Redesigning a nanobody against zinc finger BED domain-containing protein 5

The nanobody covers a patch of zinc finger BED domain-containing protein 5 where a strand runs out into a loop, with helices on either side. Its CDR3 loop lies along the strand, while CDR1, CDR2 and part of the framework meet the target's loop and one helix.

Target sequence: MHQDIPENLKTLPLSDSTVKRRIDEMAVNIEKNLISILQNSSFSMQLDESTLADNNALLMACVHYFDENNTLQEEMLFAIKLITDTRGLSIFNIVKSYFTKNNIPLNNIVACLLMKHHQW

Starting nanobody: QVQLQESGGGLVQAGGSLRLSCAASGSTDNIFDSGWYRQAPGKEREFVAAIIDDGSTNYADSVKGRFTISRDNAKNTVYLQMNSLKPEDTAVYYCAVSAIGILGRAYWGQGTQVTVSS

Predicted structure:
């Protein structure tokens, strides 16, 4: 977003929106690489659900897996800020939708933990 | 990045109908659910209706049986058919979508005014 750029600075090539776009592109590449790993290996999953200030739920998914050097890795896989009333929406359906879209077999999940947020 | 453009609001008499549209553009592949919220003057924003990735729908109790949400995937457009409108439905209606992924975010439209006169 390039709003209110001063006239004498309009020729500058870098902006907050340009930097954010490049960071976003790096994150998407990280996600693609992680999806490829999860398509081909077993992993465990941790799901964290929290309520944001606007009463909308935030669901975050992290995964744990062993890389080719047998080193345990922990990575954030996805997030979603829900805009619907969660009474009729299953966390399982959200995970299944993401895994189906990205061709990650559900059978590769060897353990899954759901954590509540803000209970402490 | 998702941009949302709402249309179809206006002035209508009680008992009438309106159809709201929300066209999504940009990076629409990761949209998981889409829906409508509304905000009347002096009130908090409230949920109206949603449609999720698998096509299932959810409605606020106050609009069940009168409002129908639908989606045209080819046009990346979500619709809200509002029938049997009441003065209490008067509000600014906002389209919203949730994207799922490492950059999971919610996106909101600018709002479109619906005014129901008695």
């Amino acid at each position: 977003m390039h709003q209110d750029i001063p006239e004498n600075l309009k020729t500058l090539p870098l902006s907050d929106s340009t930097v954010k776009r490049r960071i976003d592109e790096m994150a998407v590449n990280i996600e693609k690489n992680l999806i490829s790993i999860l398509q081909n290996s077993s992993f465990s999953m941790q799901l964290d659900e929290s309520t944001l200030a606007d009463n909308n739920a935030l669901l975050m998914a992290c995964v744990h897996y062993f890389d080719e050097n047998n080193t345990l890795q922990e990575e954030m896989l996805f997030a979603i800020k829900l805009i619907t009333d969660t009474r009729g929406l299953s966390i399982f359906n959200i995970v299944k939708s993401y895994f189906t879209k990205n061709n990650i077999p559900l059978n590769n999940i060897v353990a899954c933990l759901l954590m509540k947020h803000h209970q402490w | 990045q998702v941009q949302l453009q709402e249309s179809g609001g206006g002035l209508v008499q009680a008992g009438g109908s309106l159809r709201l549209s929300c066209a999504a553009s940009g990076s629409t592949d990761n949209i998981f659910d889409s829906g409508w919220y509304r905000q009347a003057p002096g009130k908090e924003r409230e949920f109206v209706a949603a449609i999720i990735d698998d096509g299932s729908t959810n409605y606020a109790d106050s609009v069940k049986g009168r409002f129908t949400i639908s989606r045209d995937n080819a046009k990346n457009t979500v619709y809200l058919q509002m029938n049997s409108l009441k003065p209490e439905d008067t509000a600014v209606y906002y389209c919203a979508v949730s994207a799922i992924g490492i950059l999971g975010r919610a996106y909101w439209g600018q709002g479109t005014q619906v005014t129901v006169s008695s």

Residues are numbered sequentially along each chain, not by an antibody scheme. Every structure and effect here comes from computer prediction rather than measurement. Each trial alters the working design, the best nanobody so far, and is compared with it.

The first trial makes D33G and G35F in CDR1 and G101D in CDR3. One would expect this variant to bind far more weakly. D33 normally rests on target I83 and T84, and G101 makes a backbone hydrogen bond with target A79. The variant has no reliable pose, so the cause is unclear.

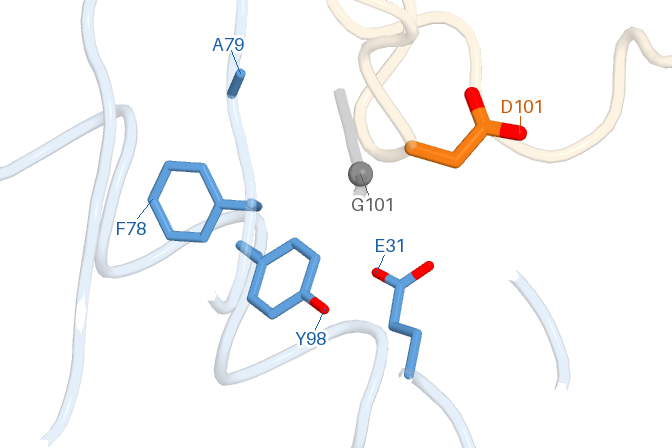
G101D laid onto the earlier pose near target F78 and A79, with old side chains gray, new ones orange and target residues blue. In every panel, a dashed line is a polar contact in that particular model; a bond that most other predictions lack is treated as absent in the text.

With L103R and G104F in CDR3, the complex is predicted to form far less readily. R103 turns the leucine's packing on target D24 into a salt bridge, and F104 reaches target L58, A79 and K81. Elsewhere, S98 slips off target I80 and F32 off target S97, which may outweigh those gains.

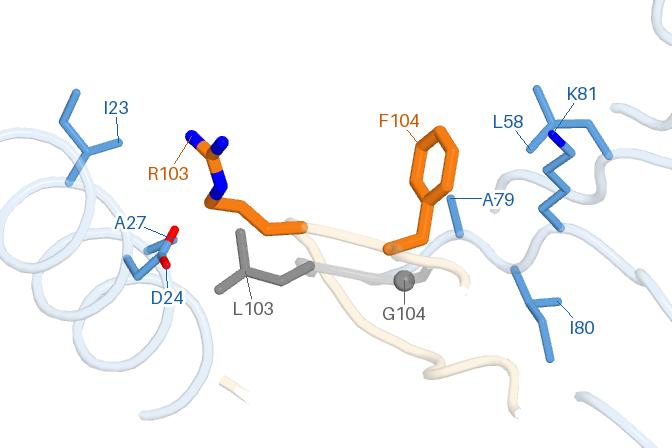
L103R and G104F with target D24, A27, L58 and A79.

Under D33V, A99F and A106W, the modelled interface becomes much weaker. Bulky rings replace alanines beside the target strand, and position 33 loses its polar tip. Crowding is possible, but there is no dependable pose to check.

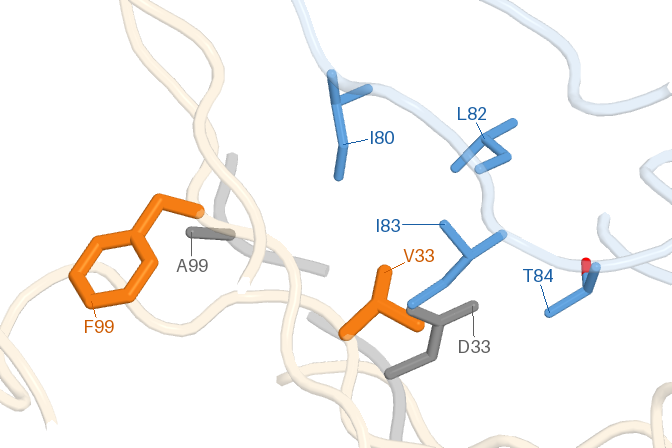
D33V and A99F with target I80, I83 and T84.

D29F in CDR1 with I100P in CDR3 is predicted to be very harmful to binding. F29 keeps the backbone bond to target K101, and P100 still touches target F78, I80 and Y98. However, I102 loses its backbone bond to target E31, perhaps because proline constrains the loop.

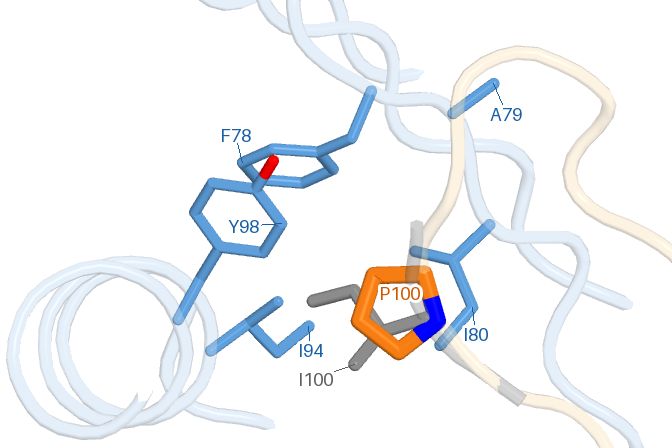
I100P with target F78, I80 and Y98.

Swapped into the working design, I100S and I102F sharply impair predicted binding. No clear pose emerges. Serine would cover the greasy site at target F78, I80 and Y98 poorly, though the larger ring near target A27 could also matter.

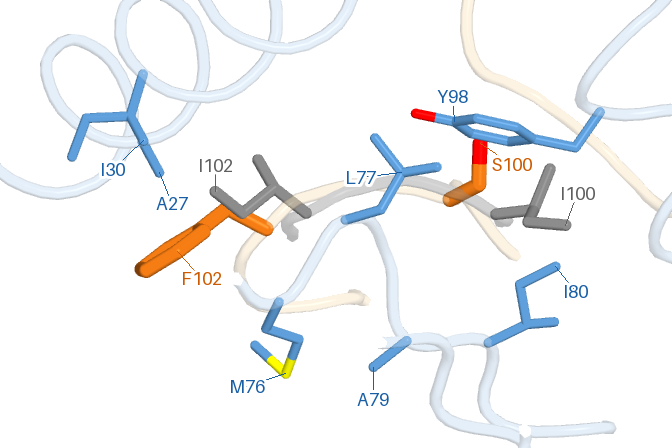
I100S and I102F with target A27, M76, I80 and Y98.

A variant with D29E, S98Y and R105K is expected to bind much more weakly. Two changes are conservative, but tyrosine replaces a small serine that hydrogen-bonds to the backbone of target K81 and I83. That makes it a suspect, without a trustworthy pose to confirm it.

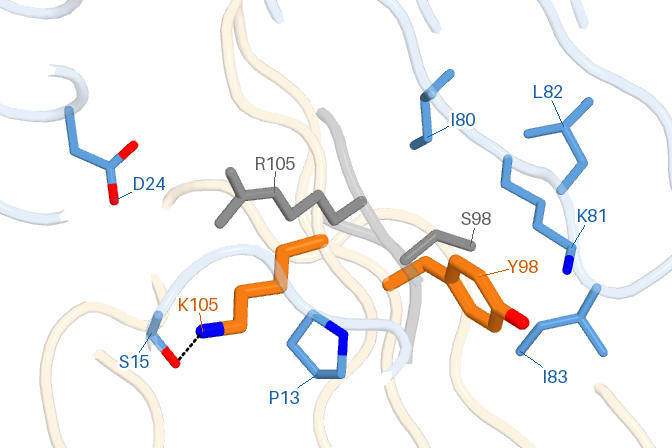
S98Y and R105K with target D24, I80, K81 and I83.

After S34G and G101A, the modelled complex forms far less readily. S34 has no steady target contact, whereas G101 lies against target A79. Even a methyl group may be too much there, although the pose is uncertain and S34G could unsettle CDR1.

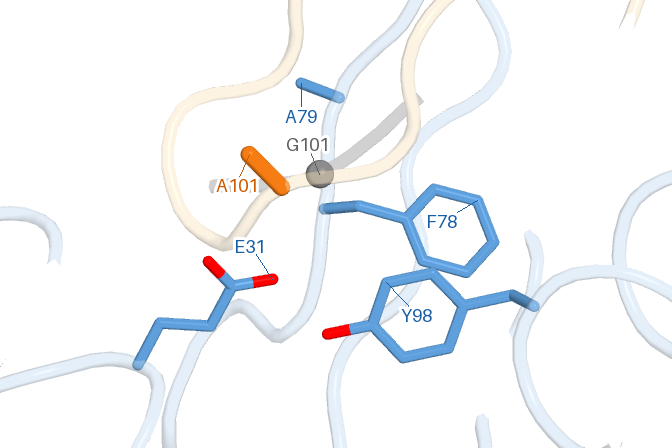
G101A with target E31, F78 and A79.

Combining D53Q in CDR2 with A99F and L103Q makes the computed interface much weaker. Q53 gives up the hydrogen bond to target S97, Q103 keeps target A27 but leaves D24, and F99 adds no real packing. The backbone bond from I102 to target E31 also goes.

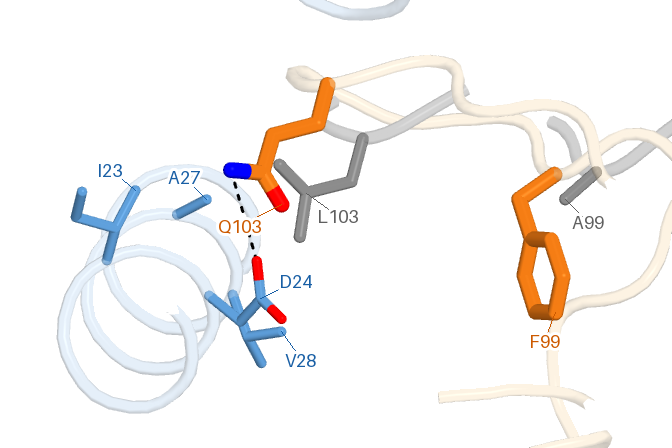
L103Q and A99F with target D24, A27 and V28.

For predicted binding, D29S with S98L is very damaging. Leucine brings bulk and no hydroxyl to the spot beside target K81 and I83. With no credible pose, its effect cannot be separated from that of D29S.

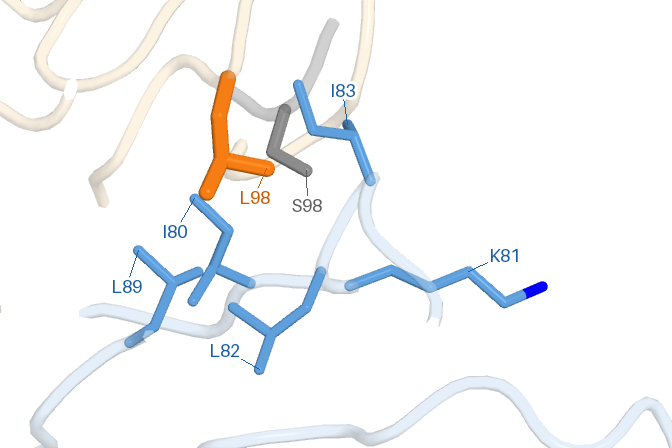
S98L with target I80, K81 and I83.

Introducing D29Y, I102K and L103H greatly impairs modelled binding. The two CDR3 changes replace hydrophobic residues lying on the target helix around A27. The variant finds no convincing pose, leaving each change's role open.

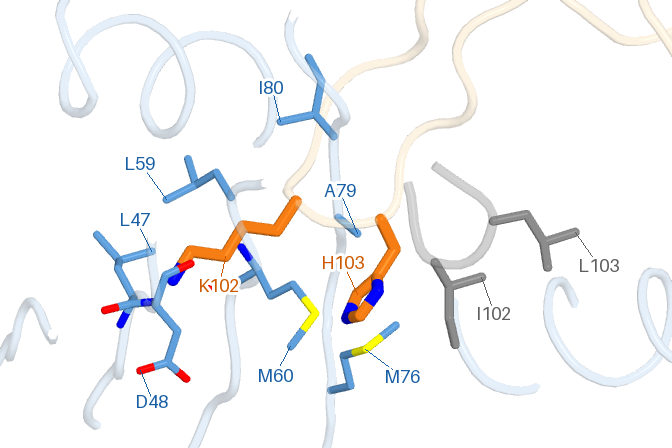
I102K and L103H laid onto the earlier pose, with target M76, A79 and I80.

The variant carrying D33E, I102K and G104F should bind more tightly, by prediction. The longer E33 adds hydrogen bonds to the backbone of target I83 and T84. K102 keeps its backbone bond to target E31 and gains a hydrogen bond to the backbone of target M76. F104 covers target L58, M76 and A79, which glycine could hardly reach. Both CDR3 changes appeared in losing variants, so their company evidently matters. All three enter the working design.

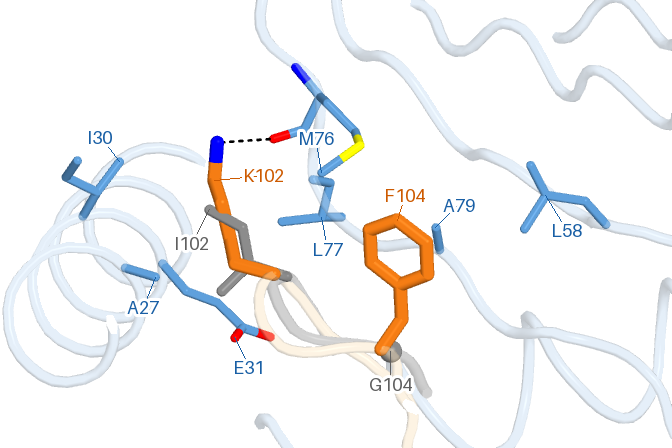
I102K and G104F with target E31, L58, M76 and A79.

With I52L and S56G in CDR2 plus L103E, the complex is predicted to form much less readily. The pose shifts, L52 leaves target N93 and I94, and E103 abandons target D24, A27 and V28. Repulsion between the glutamate and target D24 may contribute.

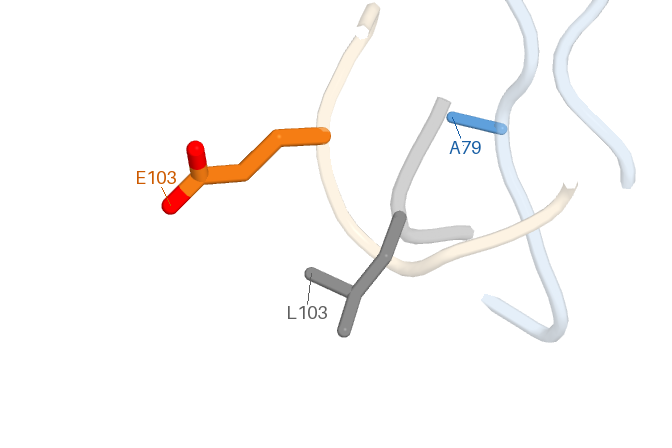
L103E near target A79, with the old binder laid onto the new pose.

Under G55S, A99E and A106D, the modelled interface becomes stronger. D106 adds a salt bridge to the alanine's packing on target K81. That is the likeliest explanation, since S55 makes no steady contact and E99 only grazes the strand. The working design takes all three.

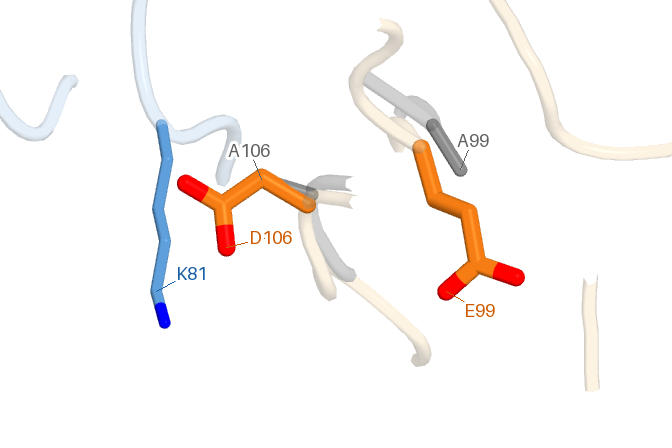
A106D and A99E with target K81.

The pair S98G and F104Q is predicted to hurt binding badly. G98 loses the packing on target I80 and I83 and the hydrogen bond to target K81's backbone. Q104 stays on the strand but no longer reaches the hydrophobic target L58.

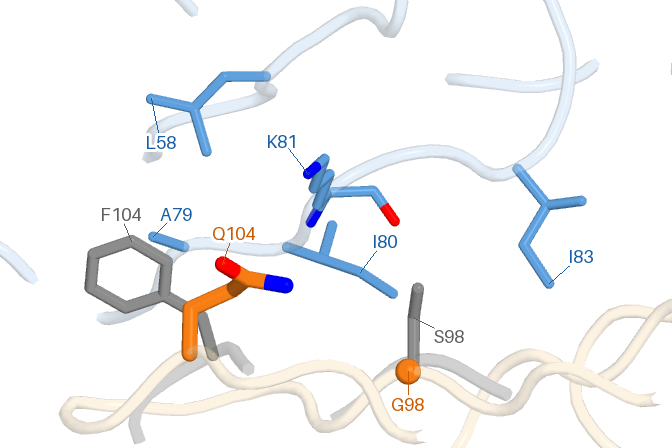
F104Q and S98G with target L58, I80, K81 and I83.

Together, I52T, N58T and L103R leave predicted binding about the same. T52 trades target I94 for L89, T58 settles on target T84, and R103 keeps target D24 but loses A27. Arginine can thus be tolerated at 103, but the working design stays unchanged.

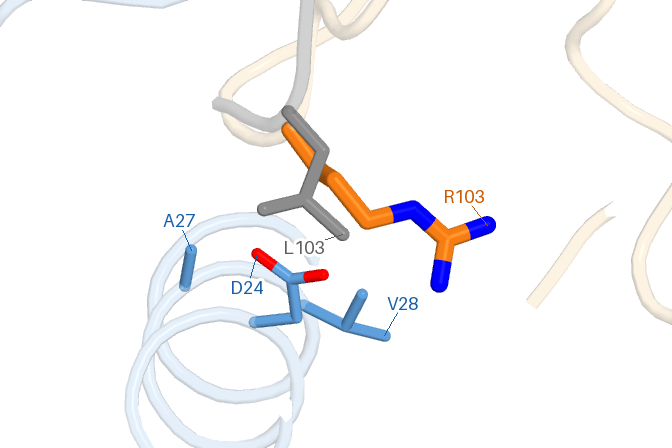
L103R with target D24, A27 and V28.

One would expect F32M with D106Q to bind more tightly than the working design. M32 retains target I80, S97 and Y98 while releasing I94. Q106 exchanges the salt bridge with target K81 for a hydrogen bond to its backbone, so a charge there seems dispensable. In CDR2, D53 gains a salt bridge with target K101 and S56 a hydrogen bond to target N93. Both changes are kept.

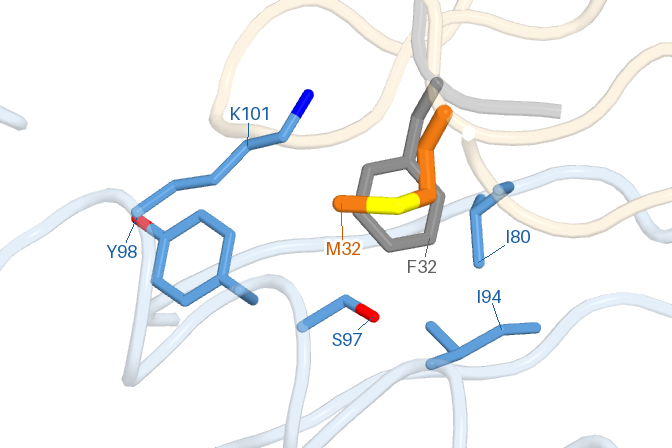
F32M with target I80, I94, S97 and Y98.

After I100L, L103P and R105S, the computed complex forms far less readily. L100 keeps the isoleucine's partners, but P103 leaves target D24 and A27, and S105 loses the salt bridge to target D24. K102 also lets go of target A27 and its backbone bond to target E31, suggesting that CDR3 peels from the helix.

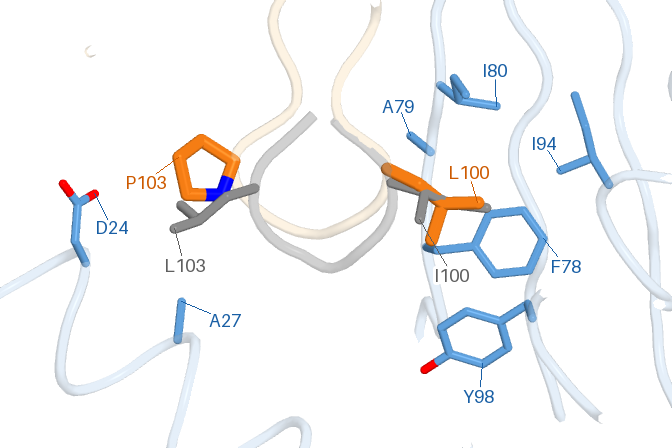
I100L and L103P with target D24, A27, F78 and Y98.

Under V97Y and S98Y, the predicted interface becomes weaker. Y97 makes no steady contact. Y98 packs on target I80, K81 and I83 but loses the serine's hydrogen bond, and E33 loses its bonds to the target loop's backbone. Extra packing apparently does not repay those losses.

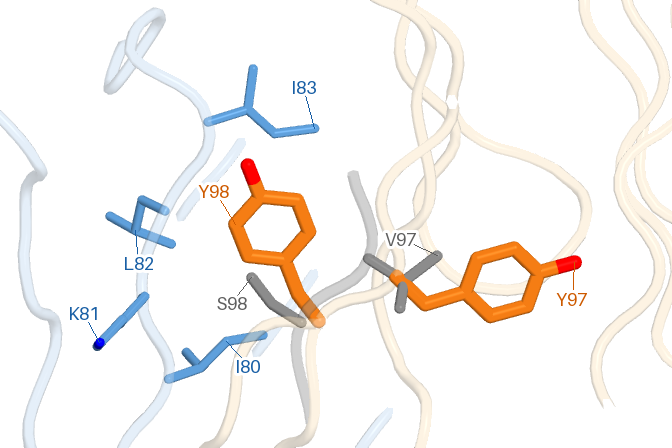
S98Y and V97Y with target I80, K81 and I83.

The best design overall carries F32M, D33E, G55S, A99E, I102K, G104F and A106Q. It is predicted to bind far better than the start, with a confidently modelled interface.

Final nanobody: QVQLQESGGGLVQAGGSLRLSCAASGSTDNIMESGWYRQAPGKEREFVAAIIDDSSTNYADSVKGRFTISRDNAKNTVYLQMNSLKPEDTAVYYCAVSEIGKLFRQYWGQGTQVTVSS

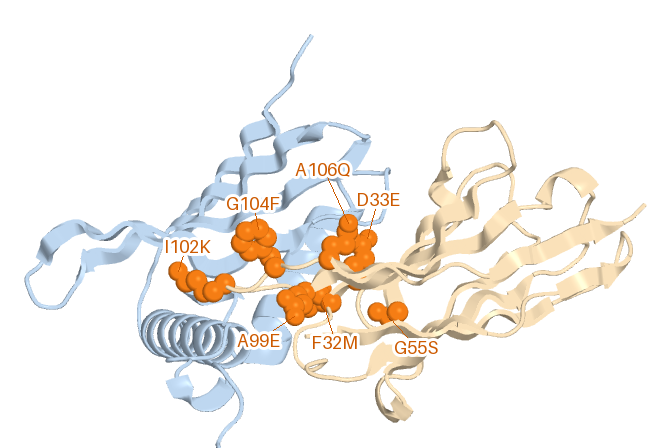
The final complex, with the target pale blue, the nanobody pale orange and side chains that differ from the start as orange spheres.

The predictions favor a binder that hydrogen-bonds to the target's exposed backbone from A79 to T84. That means glycine at nanobody position 101, a small serine at 98, glutamate at 33, glutamine at 106 and the framework's Y37. Around these bonds they favor hydrophobic cover: I100 on target F78, I80 and Y98, M32 beside it, and F104 on target L58. On the target helix bearing D24 and E31, they favor a long lysine at 102, leucine at 103 and R105 paired with target D24. On the other helix, I52 packs on target I94 and D53 pairs with target K101.

Because changes always came in groups, these preferences are inferences. Every variant that replaced S98, I100 or G101 fared worse in the predictions, as did those with phenylalanine at 99 or proline in CDR3. Those changes are best avoided, along with added bulk that costs a hydrogen bond to the target's backbone.